Side-chain swaps in a minibinder against phosphoribosyl-dephospho-CoA transferase

The target is phosphoribosyl-dephospho-CoA transferase from Actinomycetes.

Target sequence: MTAVRPRDLLRLTRTRGIVPADAPGWVAPVLKGAAWIVVRRGGGRNGMRDGRIPVGVRGPTRAHRFASEIPADSVAEALTPEKLATRRSMVIRTLSAFRRLHAVASVIEEATHLPWGPTGSVGFELAAGVPVVTATSDLDLMIRSATLPPRAVAERVHQVLGRLPARVDCLIETDEGAVALGELVSSADAVLLRTPAGPRLVPVPWQETG

Starting binder sequence: MSRLERFKQILRQLWEKEEGPLPKEFAEAVASIVEQAVEVVGRDSLSEENQRIAEALKEAFRRGDEEEVFRLIERLR

The predicted pose of the binder on its target:
């Protein structure tokens, strides 16, 4: 494994020695139940610093969050959101988030011709095979684009996602960082750019078209 | 929606989403976002109350105290 990127899911070869001593008590049982964790930003050019990867562990509620880092040699497998998109038929559950994932797939592919995939709980269930998606789960998506796509393309994707019966959140991952699609389309002057150094407010980077 | 309300929504989404509990660097970034929101909203400087809220947000995020996080975000002015 030579590089990892934010929102990649990593399967651990071992969990012993991975949970730091200062970890909350809920962390070890969660990892024992599903040895998959998510890559966080801040890991440098290849997603690693000194052979360690910044990662996050999520428990059953929003308050159950734990940020840590792991040795790269403890990773057995990495799955990207793009790879998870190709696996979307592996889950046969009929929950709303999965129906939304199926509904948007061809439209995103045809409108952007860019790599894309599910993140969040939908991505996690596709990777780990454990039923973490609920009836109220959001659908979280990532689209990978080295530079921002044309405004018209972003607006079209946003429009399609907005027609769905429930919320779909989409990040555009660029070489400079990530921007939420809804912010990008709806903001007149500034958007939140999620960078390796942390989130920053930046001017909307599109060329003016009027 | 006002620029301030949009920033509150952004902060809630940072808490709610997969990018969730962040290391010490996120706590510093939250403070920076609050400071930058003052500039974008058009105020001269960060109010004393917003400075206190930013500091409390850092601690609430570190503890994972969701109710306090939402309460503090709502108080930004």

All structures here are computed, and their consequences for binding are estimates that no experiment has checked.

Q: The binder's Glu18 sits in the loop after helix 1 and just grazes the target's Arg58. What does Glu18Lys do?

A: The variant scores below the starting design, which remains the parent, the design on which the next swap is made. No reliable bound arrangement emerges. A plausible cause is repulsion between lysine and this arginine-rich part of the target.

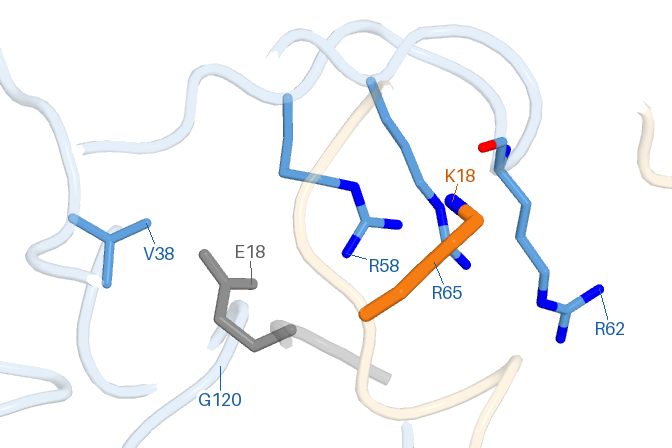
Glu18Lys laid onto the parent's pose, with the old side chain gray, the new one orange and target residues, including Arg58, Arg62 and Arg65, blue. Each close-up shows one of several predicted models, with close polar atoms joined by dashes; the text goes by what most predictions agree on, which may be fewer bonds.

Q: Lys8, on binder helix 1, has no lasting contact with the target. How does Lys8Leu fare?

A: It is predicted to bind worse than the parent and is dropped. The variant cannot be placed on the target with confidence, and the contacts do not explain why.

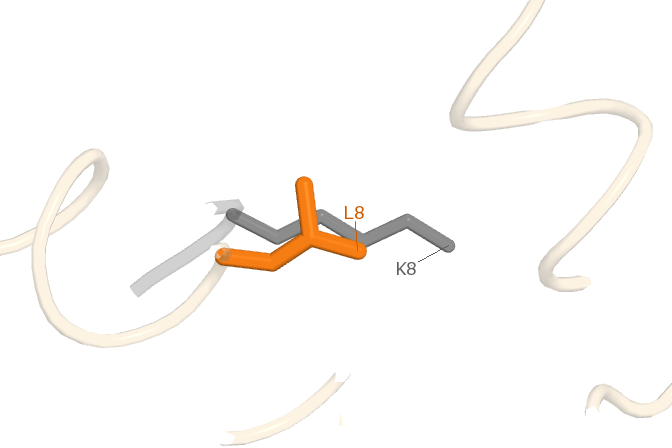
Lys8Leu, with no target residue near enough to draw.

Q: Arg6, on binder helix 1, hydrogen-bonds to the target's Ser187 and Ala190 backbone. What follows from Arg6Asn?

A: The score is about level with the parent's, and Arg6 stays. Asparagine finds no steady partner, which suggests that these hydrogen bonds add little in this parent.

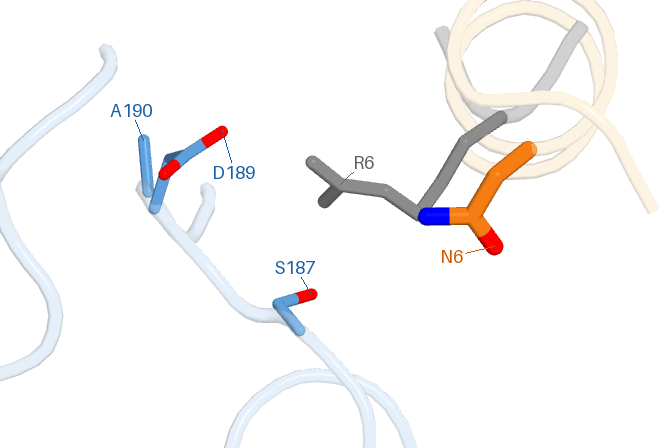
Arg6Asn beside target Ser187, Asp189 and Ala190.

Q: Phe70, on binder helix 4, makes no consistent target contact. What happens with Phe70Arg?

A: This design scores above the parent and replaces it. Arg70 does not engage the target either, but contacts change elsewhere. The binder's Gln13 gains hydrogen bonds to target Arg194, and its Phe26 meets target Ala197. Meanwhile binder Arg3 loses its salt bridge to target Asp189, and binder Ile10 leaves target Glu183 and Leu192. The benefit seems indirect, perhaps a change in how the helices sit.

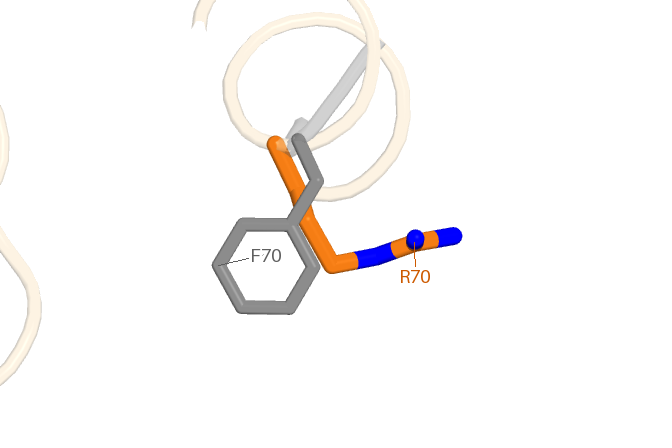
Phe70Arg, with no target residue within drawing range.

Q: The binder's Gln13, on helix 1, hydrogen-bonds to target Arg194 through both backbone and side chain. How does Gln13Asp compare?

A: Predicted binding is worse, so glutamine is kept. Aspartate forms a salt bridge with Arg194 but lies near the target's negative Glu183, and binder Lys17 loses its bridge to target Asp140 and its packing against Asp169. Those costs probably outweigh the new charge pair.

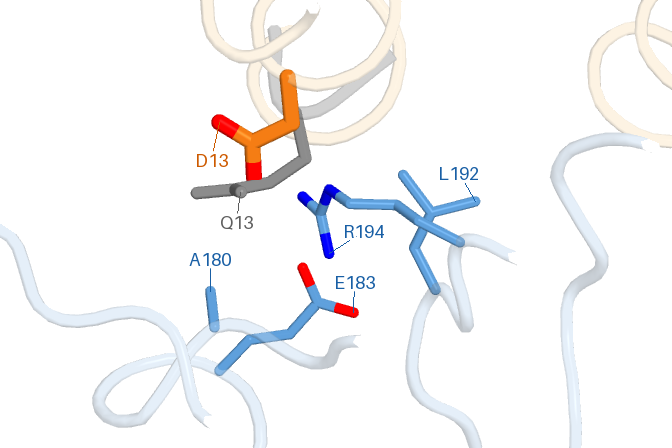
Gln13Asp among target Ala180, Glu183, Leu192 and Arg194.

Q: Phe26, on binder helix 2, rests against the target loop at Ala197, Gly198 and Pro199. What is the effect of Phe26Thr?

A: The two designs score about alike, and the parent keeps Phe26. Threonine holds no steady target contact. Binder residues 17 to 19 also lose some interactions, while binder Gln13 settles against target Glu183. The aromatic ring appears dispensable in this parent.

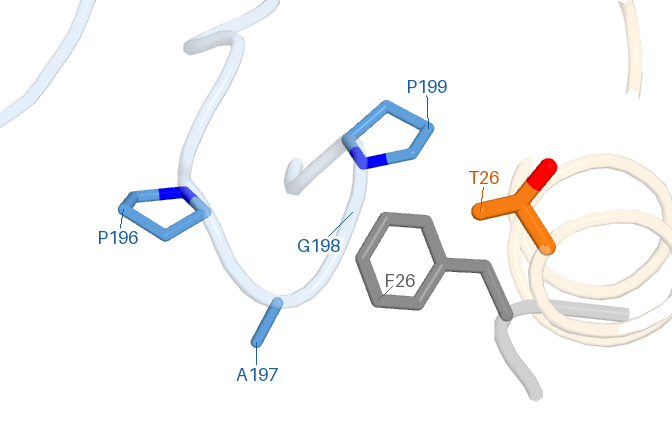
Phe26Thr next to target Pro196, Ala197, Gly198 and Pro199.

Q: In the current parent, the backbone of binder loop residue Glu18 hydrogen-bonds to target Arg65. What does Glu18Lys do here?

A: It scores far below the parent and is discarded. Again there is no dependable pose. Lysine could offer the same backbone bond, so the reversed charge among the target's arginines is the likelier cause in both trials.

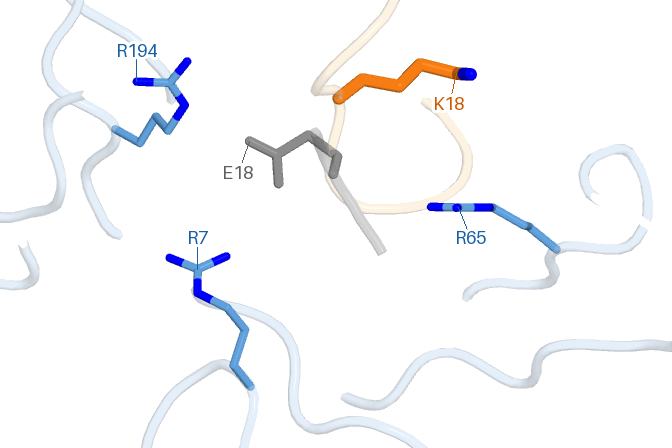
Glu18Lys with target Arg7, Arg65 and Arg194.

Q: Next along the binder loop, Glu19 lies against target Arg7 and Val38 and forms a salt bridge with that arginine. What about Glu19Lys?

A: The variant is predicted to bind far worse, and Glu19 stays. Its position on the target is too uncertain to assign contacts. The swap presumably turns attraction to Arg7 into repulsion.

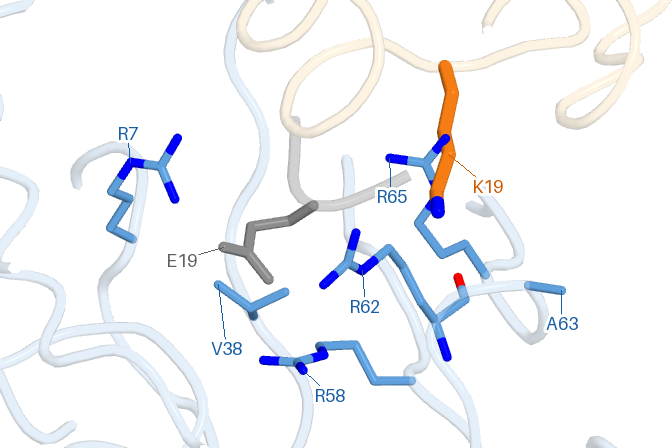
Glu19Lys laid onto the parent's pose, near target Arg7, Val38, Arg58 and Arg65.

Q: Glu66, on binder helix 4, forms a salt bridge with target Arg65. Does shortening it through Glu66Asp matter?

A: Predicted binding is essentially unchanged, and the swap is not carried forward. Aspartate keeps the bridge, so either acid seems able to reach. Elsewhere, binder Glu19 gains a bridge to target Arg41, while binder Glu18 loses its backbone bond to Arg65.

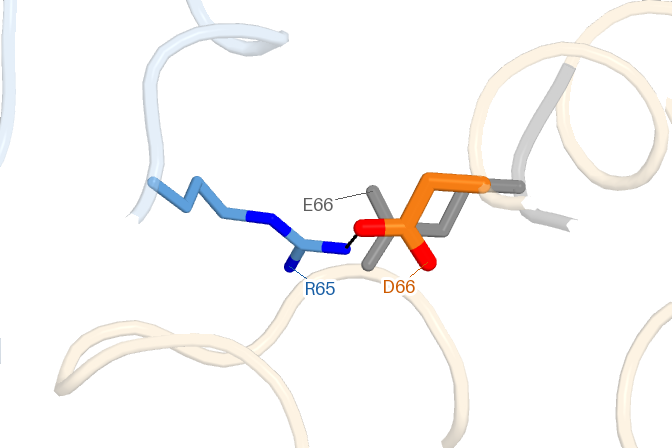
Glu66Asp beside target Arg65.

Q: The binder's loop residue Pro21 presses against a target strand at Arg65, Phe66 and Ala67. How does Pro21Gly turn out?

A: It is predicted to bind better and becomes the parent. Glycine only brushes target Arg40, Arg65 and Ala67. However, binder Trp15 and Lys17 gain packing against target Arg65 and Arg194 respectively, and the backbone of binder Glu19 bonds to target Arg58. Binder Arg6 gives up its bond to target Ser187. Freed from proline's rigid ring, the loop may let neighboring residues fit more closely.

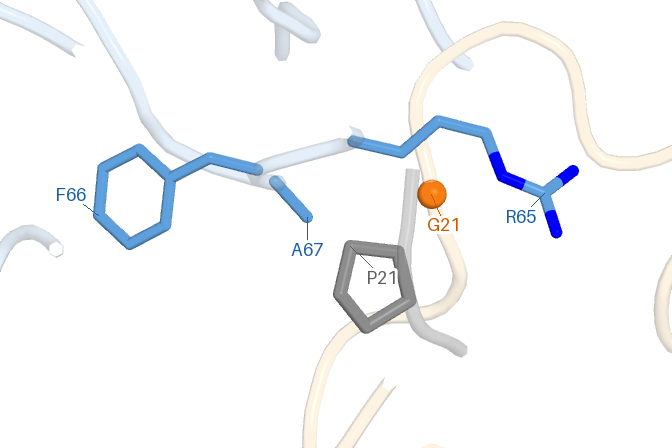
Pro21Gly alongside target Arg65, Phe66 and Ala67.

Q: The binder loop's Gly21 has only glancing contact with target Arg40, Arg65 and Ala67. What comes of Gly21Trp?

A: The score falls below the parent's, so glycine remains. Tryptophan lies against all of these, plus target Val38 and Gly56, but the binder shifts. It gains contacts with target Asp189 and Leu201 while losing others with Glu183, Arg194 and Arg62. The bulky ring probably buys local packing at the expense of the wider fit.

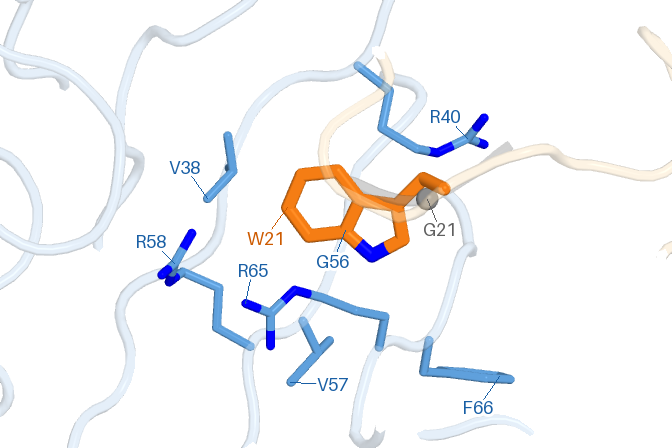
Gly21Trp among target Val38, Arg40, Gly56 and Arg65.

Q: Gln36, on binder helix 2, leans on target Leu201. Where does Gln36Ile rank?

A: It scores far below the parent and is set aside. Isoleucine still touches Leu201, and binder Ile10 and Glu19 gain contacts. But binder Arg6, Gln13 and Trp15 lose interactions with target Glu183, Arg194 and Arg62 respectively. A side chain branched close to the backbone may alter how the binder sits, though the local contact does not explain so large a drop.

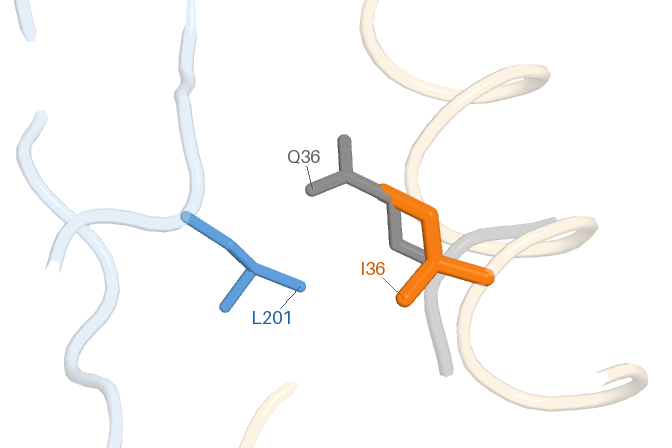
Gln36Ile beside target Leu201.

Q: Ile10, on binder helix 1, also touches target Leu201. What does the swap Ile10Val bring?

A: Binding is predicted to be worse, and Ile10 is retained. Valine still reaches Leu201, and binder Ala29 meets target Gly198. Hydrogen bonds disappear between binder Arg6 and target Ala190, and between binder Glu19 and target Arg58 and Gly120. Isoleucine's extra carbon may help position the helix.

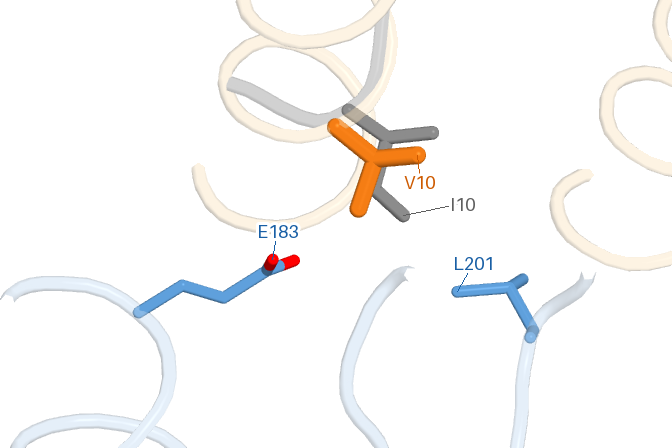
Ile10Val with target Glu183 and Leu201.

Q: On binder helix 1, Arg6 now lies against target Glu183, forms a salt bridge with it and bonds to the target's Ala190 backbone. How does Arg6Asn fare in this parent?

A: This time it scores far below the parent, which keeps arginine. Asparagine merely skims target Ala188. The binder's Gly20 gains a backbone bond to target Ala67, but its Trp15, Glu19 and Pro23 lose contacts. The Glu183 bridge, absent when this swap made no difference, may be why the long, positive side chain now matters.

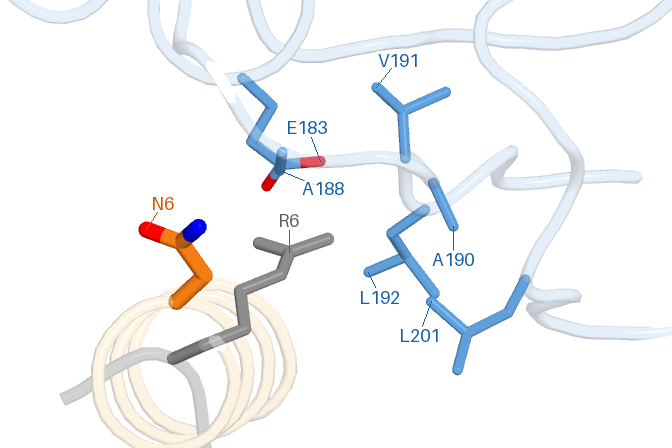
Arg6Asn near target Glu183, Ala188 and Ala190.

Q: Val30, on binder helix 2, sits against target Pro199. What is the result of Val30Asn?

A: The variant is predicted to bind far better and takes over as parent. Asparagine makes only faint contact with Pro199. Binder Arg6 gains a salt bridge to target Asp189, and binder Trp15 reaches target Ala63, although binder Arg12 nears the like-charged target Arg167 and binder Lys17 stops packing against target Arg194. Helix 1 may be better seated, but the contacts do not clearly account for the size of the gain.

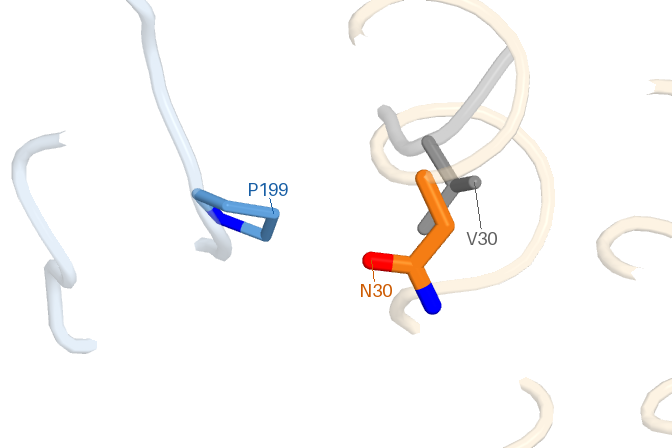
Val30Asn beside target Pro199.

Q: Ala37, on binder helix 2, scarcely reaches target Leu201. How does Ala37Met do?

A: It scores below the parent, so alanine stays. Methionine packs against Leu201, and binder Glu16 and Glu19 gain polar contacts. However, binder Arg6 loses its bridge to target Asp189, and binder Gln13 its backbone bond to target Arg194. The added bulk may nudge helix 1 away from these partners.

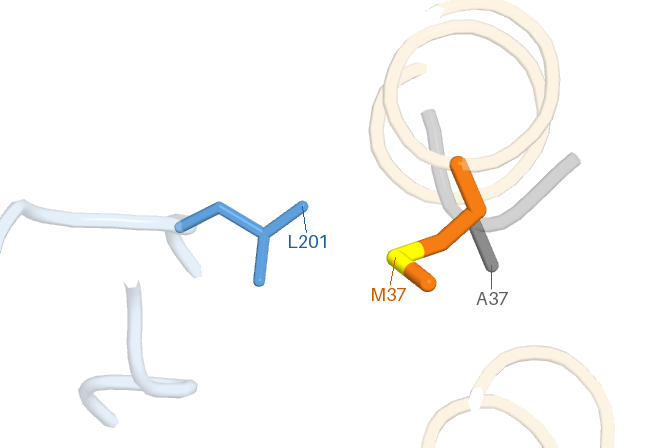
Ala37Met beside target Leu201.

The best design overall carries Pro21Gly, Val30Asn and Phe70Arg. It scores far above the start, and its interface is predicted with confidence.

Final binder sequence: MSRLERFKQILRQLWEKEEGGLPKEFAEANASIVEQAVEVVGRDSLSEENQRIAEALKEAFRRGDEEEVRRLIERLR

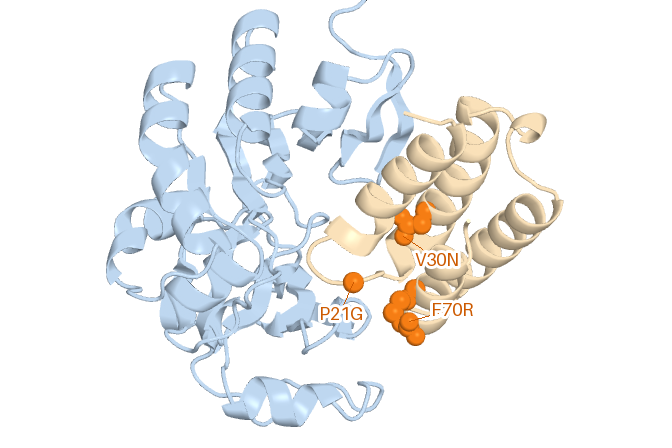
The whole final complex, with the target pale blue, the binder pale orange and the side chains that differ from the start as orange spheres.

The predictions favor a binder that matches this target's charged patches through helix 1 and the following loop. In the final model, binder Arg6 pairs with target Glu183 and Asp189, while binder Arg12 and Lys17 pair with the acidic patch around target Asp138 and Asp169. Binder Trp15 lies against target Arg62, Ala63 and Arg65. Positions 12, 15 and 17 are never varied, so their roles rest on modeled contacts alone. Facing the target's arginines, glutamate is favored over lysine at binder positions 18 and 19, and either acid serves at 66. Neutral glutamine is preferred to aspartate at 13, near target Glu183.

The target's hydrophobic Leu192, Pro199 and Leu201 are covered by binder Leu14, Ala29 and Ile33. Around this patch, the predictions favor keeping the binder's Ile10, Gln36 and small Ala37. They also favor its flexible Gly21, polar Asn30 and charged Lys8 and Arg70, which touch the target little or not at all. They argue against positive charge at 18 or 19, a shorter side chain at 10, asparagine at 6 once the Glu183 bridge is present, isoleucine at 36, and bulk at 21 or 37, where extra local packing comes with worse predicted binding.